# Mutations in a minibinder against a Geovibrio DUF4410 protein

The starting design was an 83-residue helical minibinder directed at a DUF4410 domain-containing protein from Geovibrio. All structures and binding outcomes here were computed, and none was measured.

Target: MFKSLRGGLTALILTFFVISGCGYKIAGLEERANYTLSINSVYNMSSEPDLEREIEDVAVNFFSGRSALGDNGKSRYIADLRLRKLNFESRIVTKTGQTGTSSVTCELEIIIHDRTGKEVFTGNFSGRTVYDLTSDIGTNKRNRTDAINYVIKQSLTDFYHAFRP

Starting design: NPMTAAEFLKKYSDNIEELAKEYSESDIDFYLKVQKLFIESLKKDIKDDDDDDDDLKELLEEREENYEKFKKKYEEYKKEKKQ

Structure prediction before any mutation:
């Protein structure tokens, strides 16, 4: 009885891993898309200024890495990106007030049209991460920039999995 | 090598033009928000601490003075650049 239960559980776990392993290789971030899109516009609705270029750069890099970035005149789809929210929530973690953490949360709206101008997809995607606050302005700038880019990339990753034309 | 907040604010209070060449207004505004959070956290710790820690009170005074001096000069700098 006890020996049979262990064998059955082990076989079940191994079966799960084999199935997941096959899907895992196919679902990687470097998996190539079956479509192309171009980025038509980036609109920043957040209170954080001057992010349009960073959002576009992150998106260009993201879609290029998946062979999904196409020329405006030739791509199958046209994407509009709207950063609807970018919220920071900060806490101090040391008694002397020298270090802390900040969380950043974004909401990215993505609207897809085909070349006839028909809207074929719309969605809101979010991202969240935490980063360190320090007394050094250069470190804070790098950490904040990296965190913003990371949550945009998380949002694009969720879009990529949701948009299956 | 990272610089302490006290060292940074003291160094750049008289050299904001140099700082503004390396960092955008958004970078500096965010840094100041973080320094304000550190100051408020230190005020709370002193209020909640029954031991009356003179070292923490001295640290608070230094940080507030450096912060306010820097902020005043930075706001003056921003006004001059917009004209």
């Amino acid at each position: 009885m006890f020996k049979s239960l262990r064998g059955g559980l082990t076989a079940l776990i191994l079966t799960f891993f084999v199935i997941s392993g096959c899907g895992y290789k196919i679902a990687g971030l470097e998996e190539r898309a079956n479509y192309t899109l171009s980025i038509n516009s980036v609109y920043n609705m957040s209170s954080e200024p001057d992010l349009e270029r960073e959002i576009e750069d992150v998106a260009v890099n993201f879609f290029s890495g998946r062979s999904a970035l196409g020329d405006n005149g030739k791509s199958r789809y046209i994407a509009d990106l709207r950063l609807r929210k970018l919220n920071f929530e900060s806490r101090i973690v040391t008694k002397t007030g020298q270090t802390g953490t900040s969380s950043v949360t974004c909401e990215l709206e993505i609207i897809i049209h085909d070349r006839t101008g028909k809207e074929v997809f719309t969605g809101n995607f979010s991202g969240r991460t935490v980063y360190d606050l320090t007394s050094d302005i250069g470190t804070n700038k790098r950490n904040r920039t990296d965190a913003i880019n990371y949550v945009i990339k998380q949002s694009l990753t969720d879009f990529y999995h949701a948009f299956r034309p | 090598n990272p610089m302490t907040a006290a060292e940074f604010l003291k160094k750049y209070s008289d050299n904001i033009e140099e700082l503004a060449k390396e960092y955008s207004e958004s970078d500096i505004d965010f840094y100041l928000k973080v320094q304000k959070l550190f100051i408020e956290s230190l005020k709370k710790d002193i209020k909640d601490d029954d031991d009356d820690d003179d070292d923490l009170k001295e640290l608070l005074e230094e940080r507030e003075e450096n912060y306010e001096k820097f902020k005043k000069k930075y706001e003056e700098y921003k006004k001059e650049k917009k004209q």

Helix 3 of the binder supplied most of the interface. Its F38 lay between two target loops, one around G97 and the other around T134, while Y31 hydrogen-bonded to the backbone of target S135 and D27 formed a salt bridge with target K141. Binder F8 and Y23 rested against target I137, and R63, on helix 4, hydrogen-bonded to the backbone of target T96 and G97.

## S41A, D45K, L59E and E61K

On helix 3, S41 touched target I92 and D45 touched target K95. On helix 4, L59 grazed target T96 and E61 had no lasting contact. Mutating all four greatly improved predicted binding, and the variant became the current lead.

A41 now met target V93, K45 stayed against target K95, E59 grazed target Q98, and F30 gained target N140. Alanine may have suited the hydrophobic patch better than serine, but no single mutation could be credited.

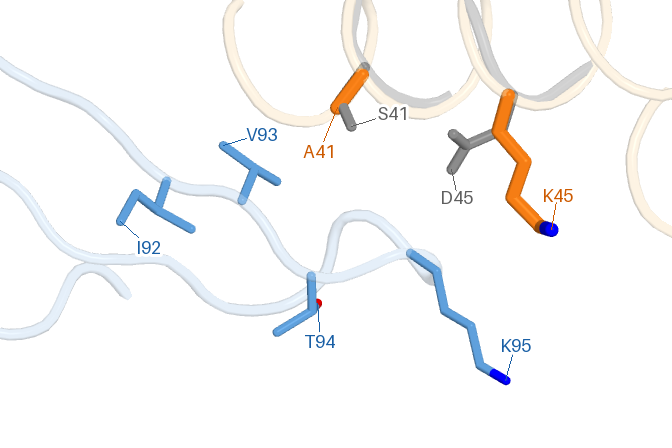
S41A and D45K near target I92, V93 and K95, with old side chains gray, new ones orange and target residues blue. These views use one predicted model apiece and draw its polar contacts as dashes; the text follows the consensus of the predictions, so the two can differ.

## T4Y, A5L, F30M and F38H

T4 and A5, near the binder's N-terminus, only brushed target S135. F30 lay against target Y131, L133, N140 and R144, and F38 against target V93, G97 to T99, L133 and T134. This variant was a much poorer predicted binder and could not be placed reliably. Losing both phenylalanines was a plausible cause, although the other mutations may have contributed.

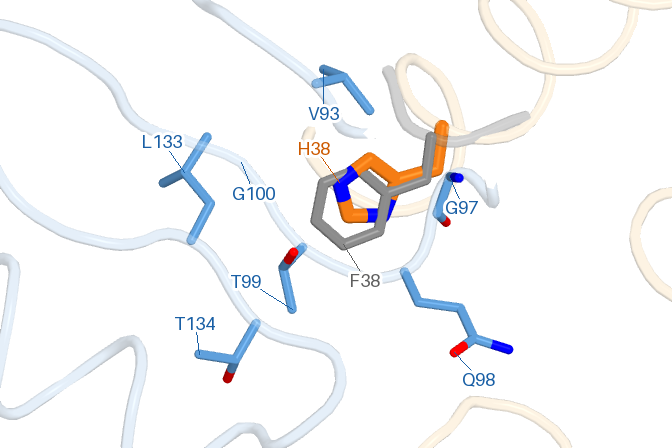
F38H, laid onto the earlier design's pose, near target G97, Q98, L133 and T134.

## Y23L, D27E, F38L and E59A

Loop residue Y23 covered target I137, G138 and K141, and D27 paired with that lysine. F38 sat between the target loops, and E59 skimmed target Q98. Predicted affinity decreased sharply, and no dependable binding mode emerged. The leucines may have covered less surface than the rings they replaced, but the four effects could not be separated.

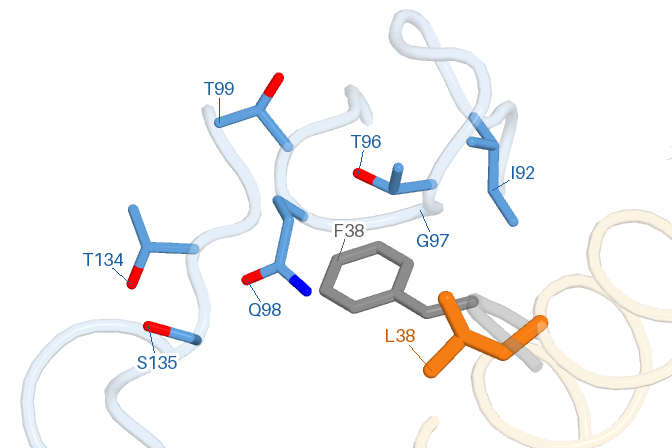
F38L near target I92, G97, Q98 and T134.

## E59S

This step changed only E59, which lightly touched target Q98. Predicted binding was reduced. S59 had no lasting contact, although L37 gained one with target S90. Serine was probably too short to reach the glutamine.

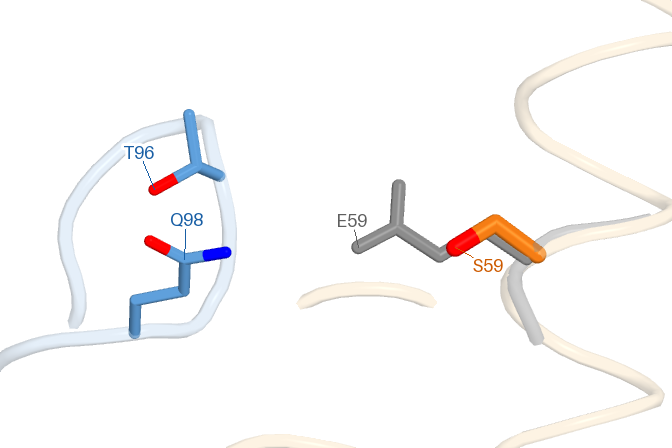
E59S near target T96 and Q98.

## F38R

F38, which bridged the target's G97 and T134 loops, was now mutated alone. The variant was predicted to bind far more weakly, and its position on the target was uncertain. A flexible, charged arginine was likely a poor substitute for a flat, nonpolar ring in this space.

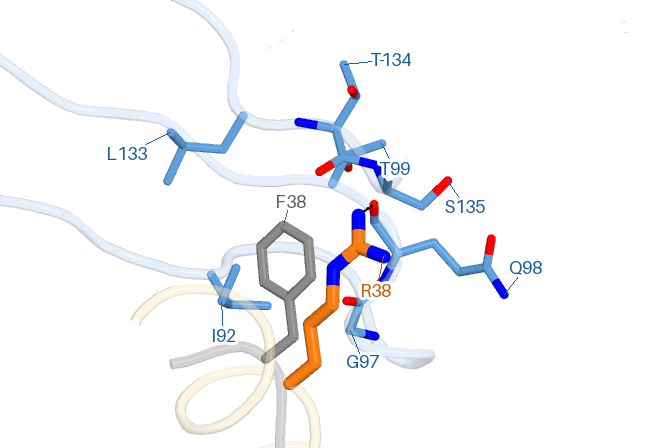
F38R near target G97, Q98, L133 and T134.

## D27E

D27, the salt-bridge partner of target K141, was lengthened by one methylene. Predicted affinity decreased. E27 kept the bridge, but F30 lost its contact with target N140. Since the charge was the same, the longer side chain may have fitted the local spacing less well.

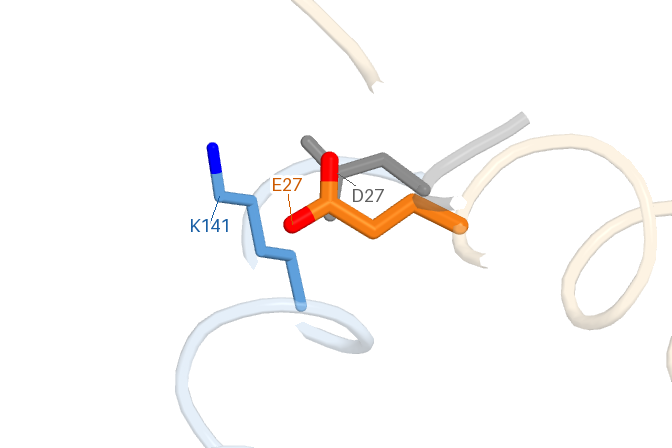
D27E beside target K141.

## A5G and V34I

A5 on helix 1 brushed target S135, and V34 on helix 3 rested on target L133. The double mutant was a much poorer predicted binder, with no reliable placement. Glycine could have loosened the helix or isoleucine could have crowded the leucine, and this step did not distinguish the two.

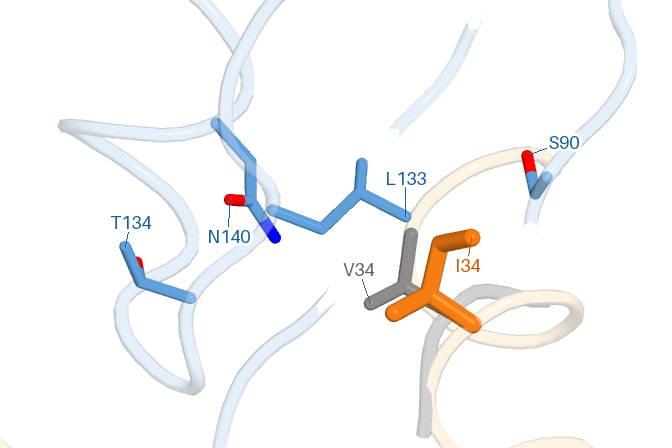
V34I near target S90, L133, T134 and N140.

## F8Y

F8, on helix 1, lay against target I137. Adding a hydroxyl to its ring improved predicted binding, and the variant became the current lead.

Y8 lay against target S135 and D136, while Y31 lost its contact with that aspartate. Binder Y12 now rested on target I137 and hydrogen-bonded to both its backbone and target D136. The benefit therefore seemed partly indirect, with the more polar ring settling on polar residues as its neighbor engaged the target.

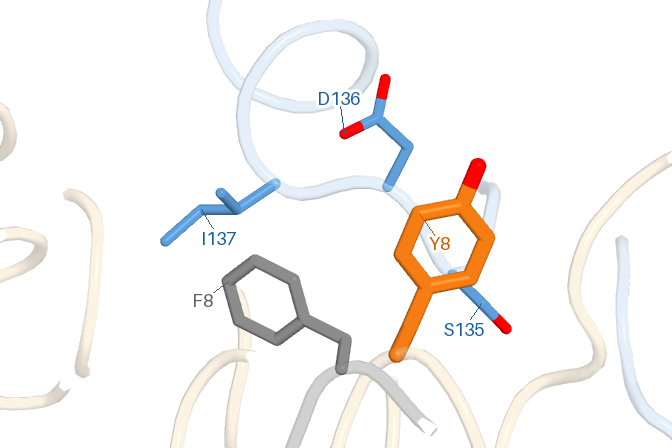
F8Y near target S135, D136 and I137.

## F38E

F38 in the current lead touched target G97 to T99, L133 and T134. With glutamate there, predicted affinity decreased steeply.

E38 reached only target I92 and T99. Binder L19 also lost target I137, and Q35 lost target T134 and S135. As with arginine, a charged chain apparently could not replace the ring's broad contact with both loops.

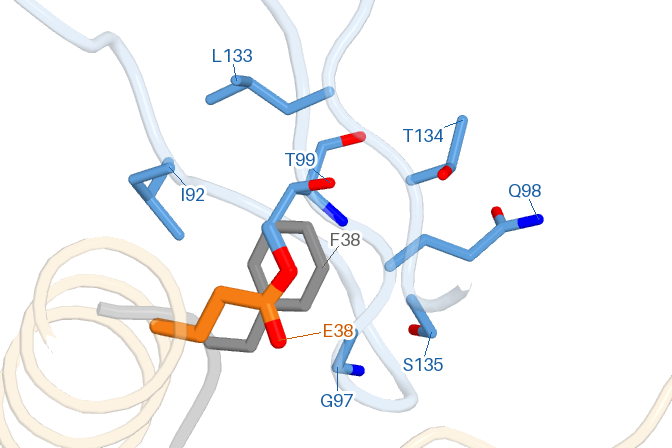
F38E near target I92, T99, L133 and T134.

## Y12F, I28T, L37I and L42I

Y12 made its hydrogen bonds to target D136 and I137. The three helix 3 residues had only glancing contacts: I28 with target I137, L37 with target S90 and L133, and L42 with target T96. The variant was predicted to bind much more weakly.

F12 still touched target I137 but made neither hydrogen bond. T28 remained marginal, I37 lost contact, and I42 settled against target T96 and G97. The L19 contact with target I137 and the Q35 contact with target S135 also disappeared. The missing hydroxyl was a likely contributor, though it was not isolated.

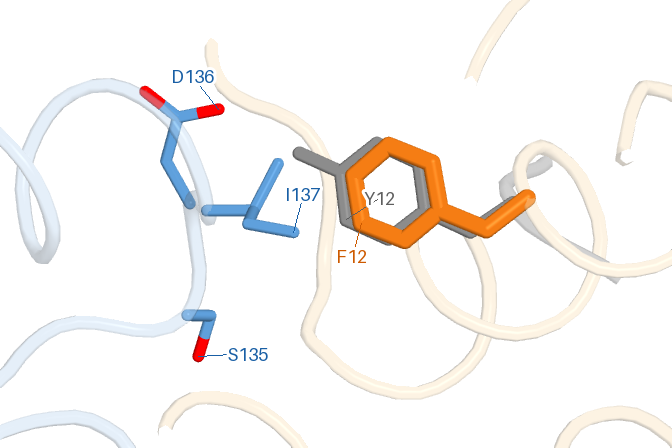
Y12F near target S135, D136 and I137.

## F30R and L37M

F30 lay against target Y131, L133 and R144, while L37 just reached target S90 and L133. Together these mutations increased predicted affinity, giving a new current lead.

R30 formed a salt bridge with target E48 and stayed against target R144 despite their like charges. M37 made fuller contact with target S90 and I92. These gains presumably outweighed the repulsion and the loss of L19 and Q35 contacts around target T134 to I137. Either mutation, or both, could have been responsible.

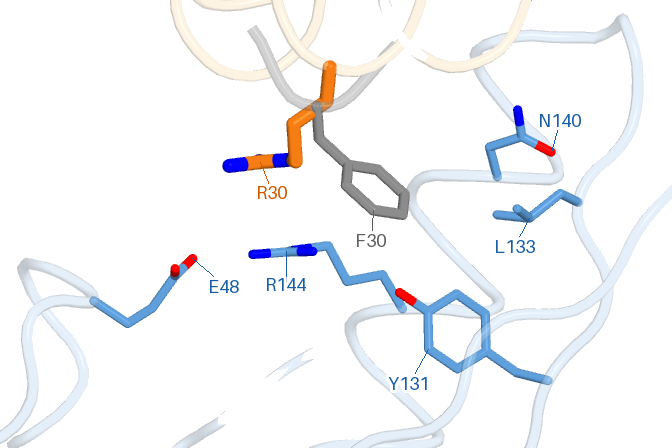
F30R near target E48, Y131, L133 and R144.

## Y12I

Y12 still rested on target I137 and hydrogen-bonded to its backbone and to target D136. Isoleucine alone greatly reduced predicted binding and left the docking uncertain. It lacked both the ring and the hydroxyl. Together with the earlier variant containing Y12F, this suggested that hydrophobic contact alone was insufficient here.

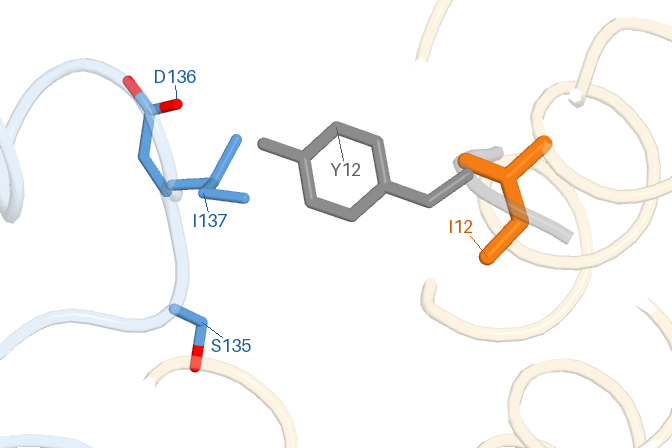
Y12I, laid onto the earlier design's pose, near target S135, D136 and I137.

## A5G, Y8K, V34A and F38A

A5 grazed target Q98 and S135, Y8 lay on target S135 and D136, V34 touched target L133, and F38 spanned the two target loops. Predicted affinity decreased drastically, and no trustworthy complex was obtained. Removing two rings and trimming the valine probably stripped away too much contact surface, though the individual costs were unknown.

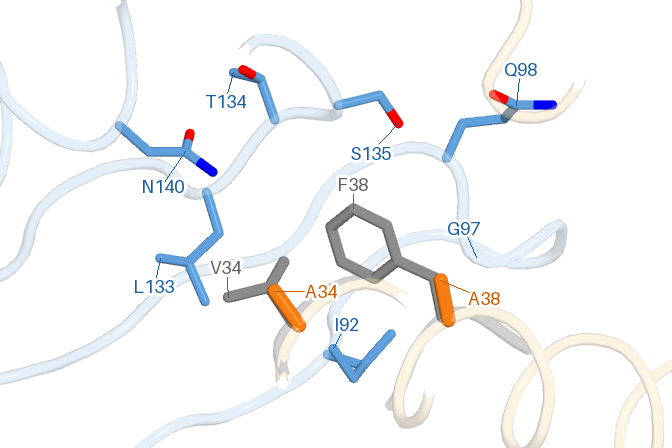
F38A and V34A, laid onto the earlier design's pose, near target I92, G97, L133 and T134.

## Y74F

Y74, on helix 4, had no lasting target contact. Predicted binding was essentially unchanged, and the current lead was kept. F74 also stayed clear of the target, so this hydroxyl apparently mattered little to the interface.

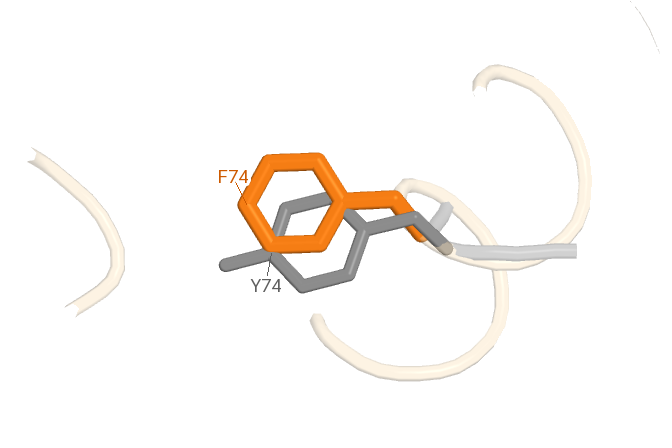
Y74F, with no target residue close enough to be drawn.

## T4S and K11E

Neither T4, in the N-terminal loop, nor K11, on helix 1, touched the target consistently. The variant was nevertheless predicted to bind far more weakly. Neither new residue made a lasting contact, but the binder shifted on the target. The contacts did not explain this result.

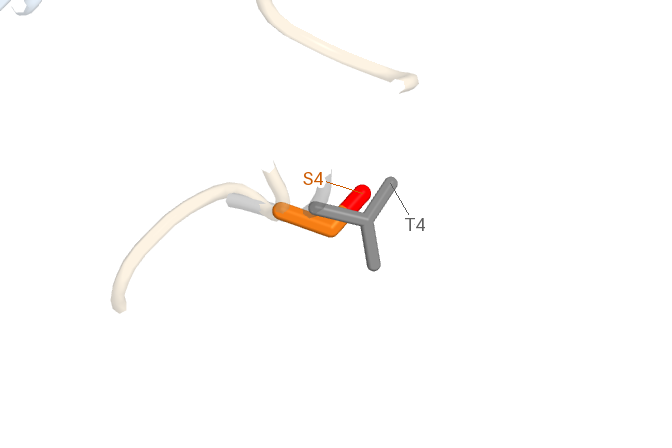
T4S, with the old binder laid onto the new pose and no target residue close enough to be drawn.

## The final design

The best design overall came from the F30R and L37M step and also carried F8Y, S41A, D45K, L59E and E61K. It was a far better predicted binder than the starting design, with a confidently modelled interface.

Final design: NPMTAAEYLKKYSDNIEELAKEYSESDIDRYLKVQKMFIEALKKKIKDDDDDDDDLKEELKEREENYEKFKKKYEEYKKEKKQ

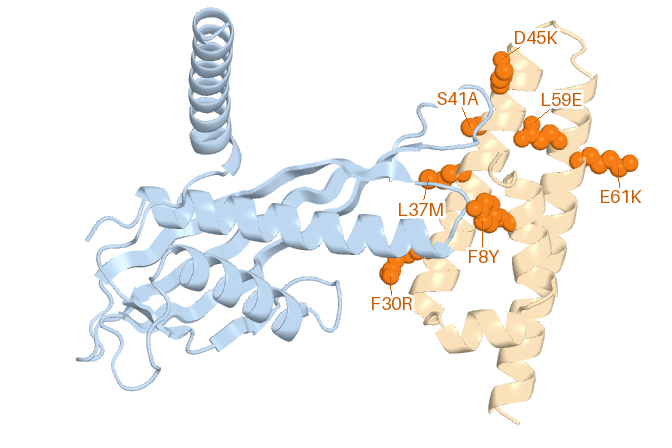
The final complex, with the target pale blue, the binder pale orange and side chains that differ from the start as orange spheres.

## What the target wants from a binder

The predictions favored phenylalanine at binder position 38, spanning target I92, G97 to T99, L133 and T134. Either charge there was very costly, and every combination that replaced the ring also fared badly. Along target S135 to I137, they favored tyrosines at binder positions 8 and 12, the latter supplying hydrogen bonds.

Aspartate was preferred over glutamate at position 27, facing target K141, and glutamate over serine at position 59, which hydrogen-bonded to target Q98 in the final model. R30, paired with target E48, and M37, against target S90 and I92, were favored as a pair. A41 and K45 were supported only as part of a group.

Binder Y23, Y31, V34 and R63 held their places at the interface but were never mutated alone. Overall, the predictions argued against shrinking or charging the ring at 38, placing a purely hydrophobic residue at 12, or assuming that N-terminal residues without target contacts were free to change.